# Designing a minibinder against YghW

A binder at this site on YghW, an uncharacterized protein from Escherichia coli O6:H1, faces a mixed chemical problem. The target's helices present methionine, leucine and phenylalanine beside charged side chains, with asparagine-rich loops nearby. The binder must cover the oily surface without leaving polar groups cut off from both water and partners.

The target sequence is: MNNHFGKGLMAGLKATHADSAVNVTKFCADYKRGFVLGYSHRMYEKTGDRQLSAWEAGILTRRYGLDKEMVMDFFRENNSCSTLRFFMAGYRLEN

The starting binder, 83 residues long, is: DEYKNWEELTEEDIEKMEKELEFMVANASPRARRLLLLFLNAHRSARRELRKTKDPEERRELKFMIFMLFIFAKNFFESAMRR

Predicted starting complex, target first:
């Protein structure tokens, strides 16, 4: 029951769109982080575009009011330098 | 290879995944360790839930969650070790 990150990840992997921010903002930070990572992965599966997927993750991280550090670390370590730049571009754009 | 069929994951497979996650946490930089611990804790929690779950569809969902947590963590760790 305390696996909010895993549940968020599953929700993100299945989401058809990310404009459910109202519903997601009711959840804790771990759920939100999982959702962002899962949704970003789904976008990559659909588009083949790692940069777009990282950009969307940045947008959602800002939109959900998350401290960017852990999600940013995922893109810094897991992908190329360009994915981090796109993550940050999305994060900054979503002001 | 050994994790290709997540629907057929056994308890032994999942234990091996957990040990690999523990290795990743132990060998990660302080920055990467923070996120890997999140993956490990989520994996452990899903494993505990799987042991208590009898409904076949719920078990299938939990196995997929366990598999994806491991794949995300492994890909992240491998990228971090390359740097």
């Amino acid at each position: 029951m305390n696996n909010h990150f895993g549940k968020g990840l599953m929700a993100g992997l299945k989401a058809t769109h990310a404009d459910s921010a109202v519903n997601v903002t009711k959840f804790c930070a771990d759920y939100k982080r999982g959702f962002v990572l899962g949704y970003s992965h789904r976008m990559y599966e659909k588009t083949g575009d790692r940069q777009l997927s990282a950009w969307e993750a940045g947008i959602l991280t800002r939109r959900y009011g998350l401290d960017k550090e852990m999600v940013m670390d995922f893109f810094r370590e897991n992908n190329s330098c360009s994915t981090l730049r796109f993550f940050m571009a999305g994060y900054r754009l979503e002001n | 290879d050994e994790y290709k069929n997540w629907e057929e994951l056994t308890e032994e497979d999942i234990e091996k995944m957990e040990k690999e996650l523990e290795f990743m946490v132990a060998n990660a930089s302080p920055r990467a360790r923070r996120l890997l611990l999140l993956f490990l804790n989520a994996h452990r929690s899903a494993r505990r839930e799987l042991r208590k779950t009898k409904d076949p569809e719920e078990r299938r969902e939990l196995k997929f969650m366990i598999f994806m947590l491991f794949i995300f963590a492994k890909n992240f760790f491998e990228s971090a070790m390359r740097r």

All structures and binding outcomes here come from computational prediction, not from measurement.

## 1. E61V and N75L

The mutant carrying E61V and N75L is predicted to bind more weakly than the starting design. In binder helix 4, Glu61 forms a salt bridge with target Lys14, whereas the uncharged valine only grazes target Met10. Position 75 makes no lasting contact as either residue. The lost charge pair is a plausible cause, though the mutations are not separated, and neither is kept.

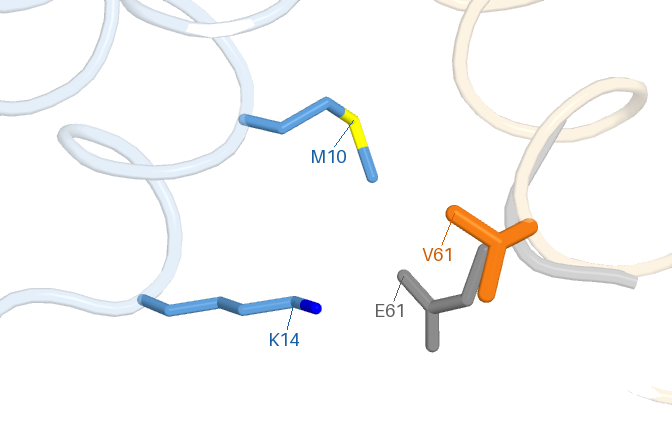
E61V is shown with the old side chain in gray, the new one in orange, and target Met10 and Lys14 in blue. The close-ups each come from a single predicted structure, whose polar contacts are dashed; the text follows the consensus of the predictions, so the two can differ.

## 2. F72M

With F72M, also in helix 4, predicted affinity increases over the start. Phenylalanine lies against target Leu9, Leu37, His41 and Phe74. Methionine keeps all but Phe74, and binder Met68 now reaches target His41 too. A flexible side chain may fit this hydrophobic spot better than a rigid ring. This mutant becomes the best design so far.

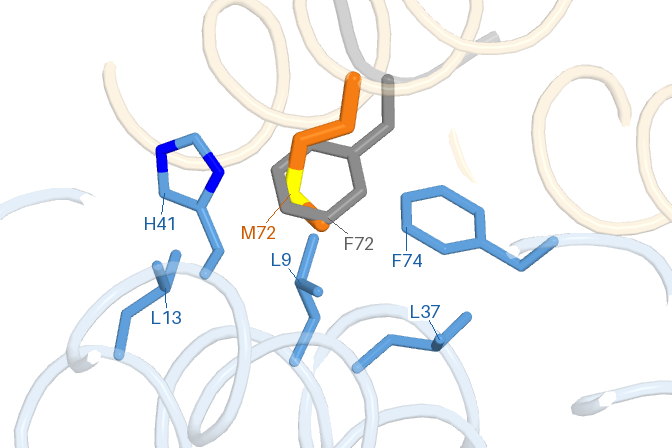
F72M is shown among target Leu9, Leu13, Leu37, His41 and Phe74.

## 3. A32H and S45K

Adding A32H and S45K in helix 3 makes the modelled interaction stronger. Binder Ala32 has no stable partner, while histidine brushes target Asp73 and Arg76. Binder Ser45 meets target Asn3; the longer lysine also reaches target Asn2 and hydrogen-bonds to its backbone. Either mutation could be helping at these polar edges, and both are carried forward.

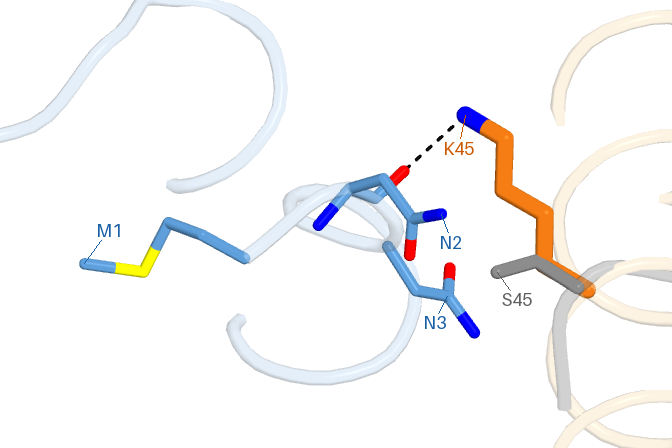
S45K is shown beside target Met1, Asn2 and Asn3.

## 4. F39W, E61D and A80L

The modelled interface deteriorates sharply with F39W, E61D and A80L. In helix 3, Phe39 contacts target Phe5, Leu37 and Phe74, but the bulkier tryptophan loses Leu37. Binder Asp61, one methylene shorter than glutamate, loses the salt bridge to target Lys14. In helix 4, Ala80 skims target Arg76 and Asn78, while leucine makes a backbone hydrogen bond to Asn78. Poorer ring fit and the missing charge pair may both contribute. All three mutations are discarded.

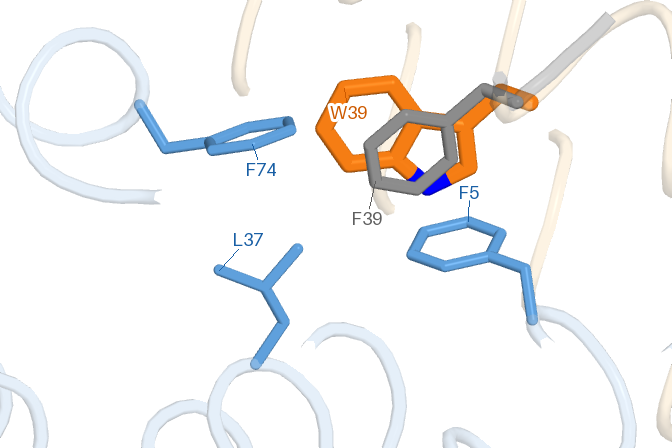
F39W is shown with target Phe5, Leu37 and Phe74.

## 5. A80S and R83T

Predicted affinity is essentially unchanged by A80S and R83T. Before and after, binder residue 80 only skims target Arg76 and Asn78, and residue 83, in the terminal loop, grazes Asn78. Such marginal positions probably give the new hydroxyl groups little to do. Neither mutation is retained.

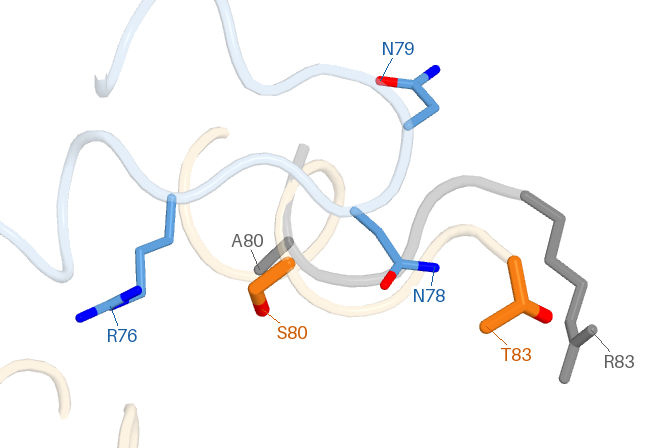
A80S and R83T are shown near target Arg76, Asn78 and Asn79.

## 6. K45S and M81R

Together, K45S and M81R are predicted to impair binding slightly. Serine keeps the contact with target Asn3 but gives up Asn2 and its hydrogen bond. Binder residue 81, in helix 4, has only glancing contact with target Asn78 as methionine or arginine. This pair alone cannot assign the cost, and the best design so far stands.

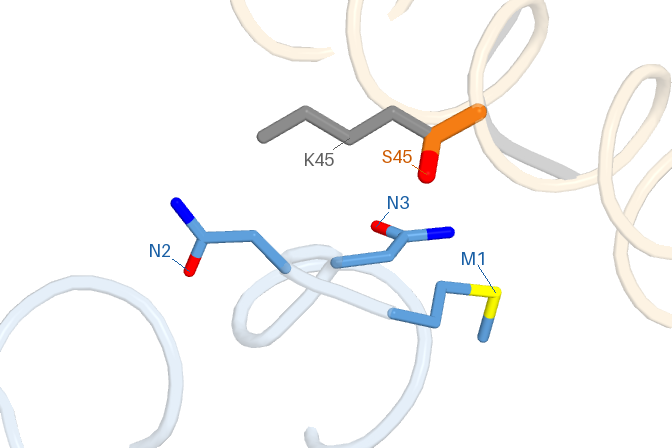
K45S is shown with target Met1, Asn2 and Asn3.

## 7. E8K, H32N and F76Y

The combination of E8K, H32N and F76Y leaves the modelled interaction about as strong. Binder loop residue 8 has no regular partner with either charge. Binder Asn32 keeps histidine's light contact with target Asp73, but not Arg76. In helix 4, Tyr76 rests against target Asp73 and Phe74 just as phenylalanine does, suggesting that the shared ring does the work. None is adopted.

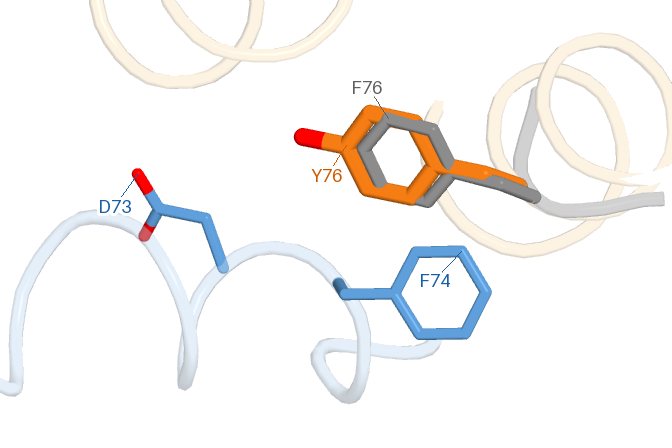
F76Y is shown against target Asp73 and Phe74.

## 8. M81Q

M81Q has little effect on predicted binding. Glutamine, like methionine, hardly reaches target Asn78, so exchanging a thioether for an amide probably matters little here. The binder keeps Met81.

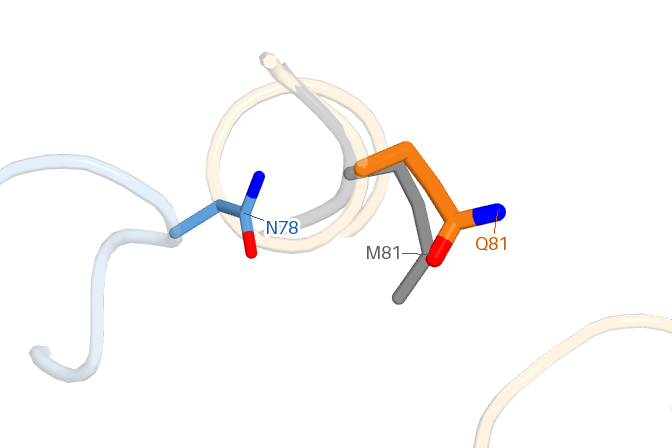
M81Q is shown near target Asn78.

## 9. K45L

The K45L mutant is predicted to bind about as tightly as the best design so far. Leucine loses the hydrogen bond to target Asn2 and instead lies against Met1, while still meeting Asn3. Nonpolar contact may offset the loss, or the bond may be worth little. Lys45 stays.

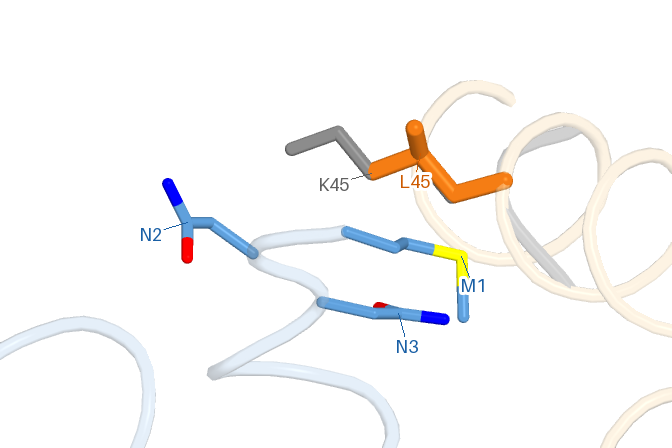
K45L is shown beside target Met1, Asn2 and Asn3.

## 10. A42G

The modelled interface holds steady with A42G in helix 3. Removing the methyl group removes a contact with target Phe5, but the backbone hydrogen bond to target Asn3 needs no side chain and survives. The methyl therefore seems dispensable, though the mutation is not kept.

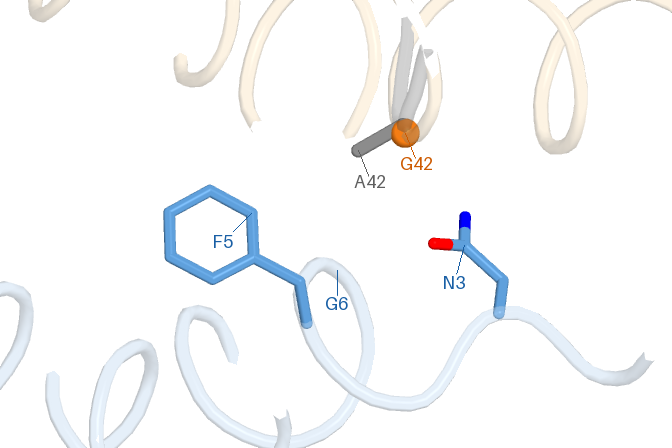
A42G is shown with target Asn3, Phe5 and Gly6.

## 11. K45S

On its own, K45S leaves predicted affinity about level and is not adopted. Serine again contacts target Asn3 without bonding to Asn2, so that bond appears to add little, perhaps because water competes for it. By inference, A32H may explain more of the gain in mutant 3, and M81R more of the slight loss in mutant 6.

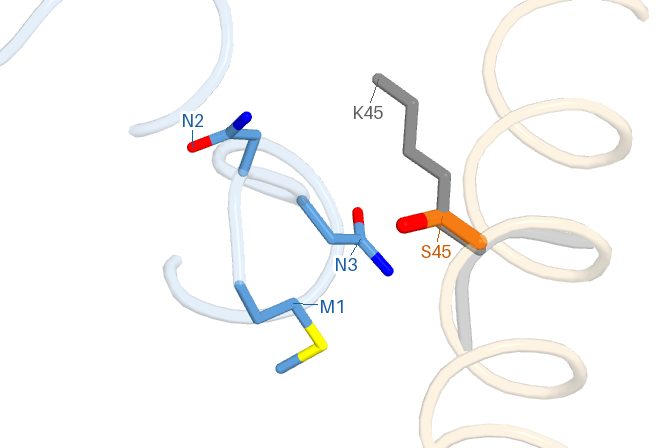
K45S is shown near target Met1, Asn2 and Asn3.

## 12. K45L, F64Y and F76Y

Combining K45L, F64Y and F76Y is predicted to improve binding slightly. Leucine again trades target Asn2 for Met1. In helix 4, both tyrosines preserve the phenylalanine contacts: Tyr64 with target Met10, and Tyr76 with target Asp73 and Phe74. The contacts do not explain the gain, and F64Y is never tested alone. All three mutations enter the best design so far.

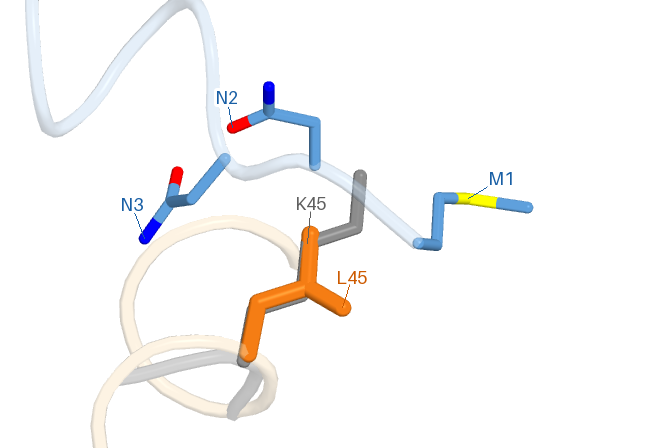
K45L is shown with target Met1, Asn2 and Asn3.

## 13. R31Y, R34F and M72Y

With R31Y, R34F and M72Y, predicted affinity decreases greatly. Beforehand, Arg31 and Arg34 in helix 3 touch target Arg76 and Met70, respectively, and binder Met72 nestles among target Leu9, Leu37 and His41. The mutant cannot be placed reliably on the target, so its contacts are unknown. A rigid ring at 72 may fit poorly, consistent with mutant 2, but replacing the arginines could matter as much. The set is dropped.

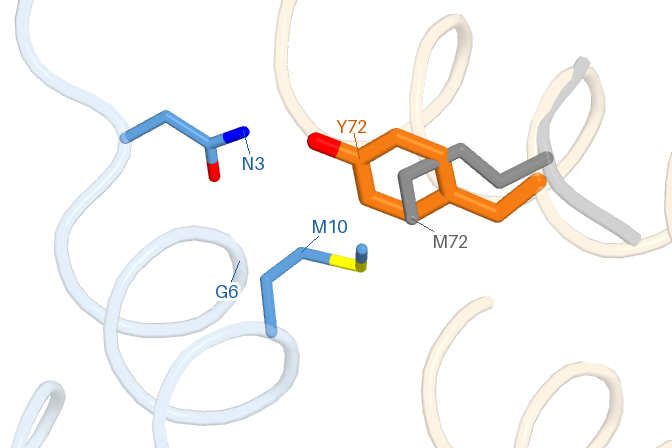
M72Y is shown with the old binder laid onto the new pose, alongside target Asn3, Gly6 and Met10.

## 14. S79A

S79A, in helix 4, makes no appreciable difference to the modelled interaction. Both residues form a hydrogen bond from their own backbone to that of target Asn78, which probably explains why the hydroxyl can go. Ser79 remains.

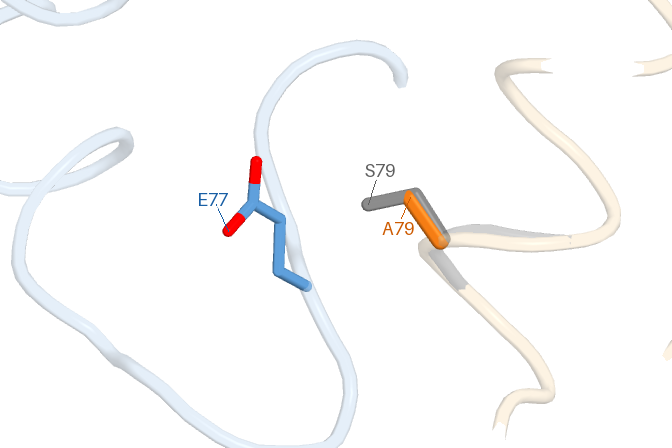
S79A is shown near target Glu77.

## What this target wants from a binder

The best design overall is mutant 12, which differs from the start by A32H, S45L, F64Y, F72M and F76Y. It is predicted to bind far more tightly than the start, with a confidently modelled interface.

Its sequence is: DEYKNWEELTEEDIEKMEKELEFMVANASPRHRRLLLLFLNAHRLARRELRKTKDPEERRELKYMIFMLFIMAKNYFESAMRR

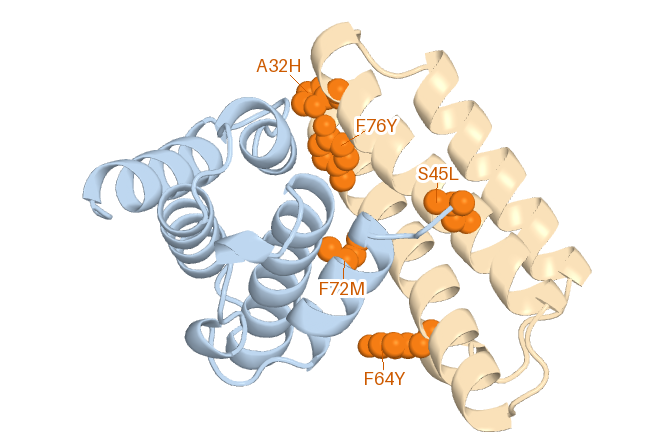
The final complex is shown with the target in pale blue, the binder in pale orange, and side chains that differ from the start as orange spheres.

The predictions favor a hydrophobic face built from two binder helices. From helix 3, Leu35, Leu38 and Phe39 cover target Phe5, Leu37, Met70 and Phe74. From helix 4, Met65, Met68, Leu69 and Met72 cover the patch around target Leu9, Met10, Leu13 and His41. The clearest preference is for flexible methionine over phenylalanine at 72, the only gain isolated to one mutation. Aromatic rings at binder positions 64 and 76 flank this core.

At the rim, the favored binder keeps a long acidic side chain at 61 to reach target Lys14, and has histidine at 32 beside target Asp73, although asparagine seems tolerated. Binder position 45 accepts serine, lysine or leucine, while 42 and 79 bond through their backbones and tolerate the small residues tried.

The predictions argue against shortening or neutralizing binder Glu61, enlarging Phe39, or placing aromatic rings at 31, 34 and 72 together. Each of these cautions rests on mutants with several changes, so the individual costs remain uncertain.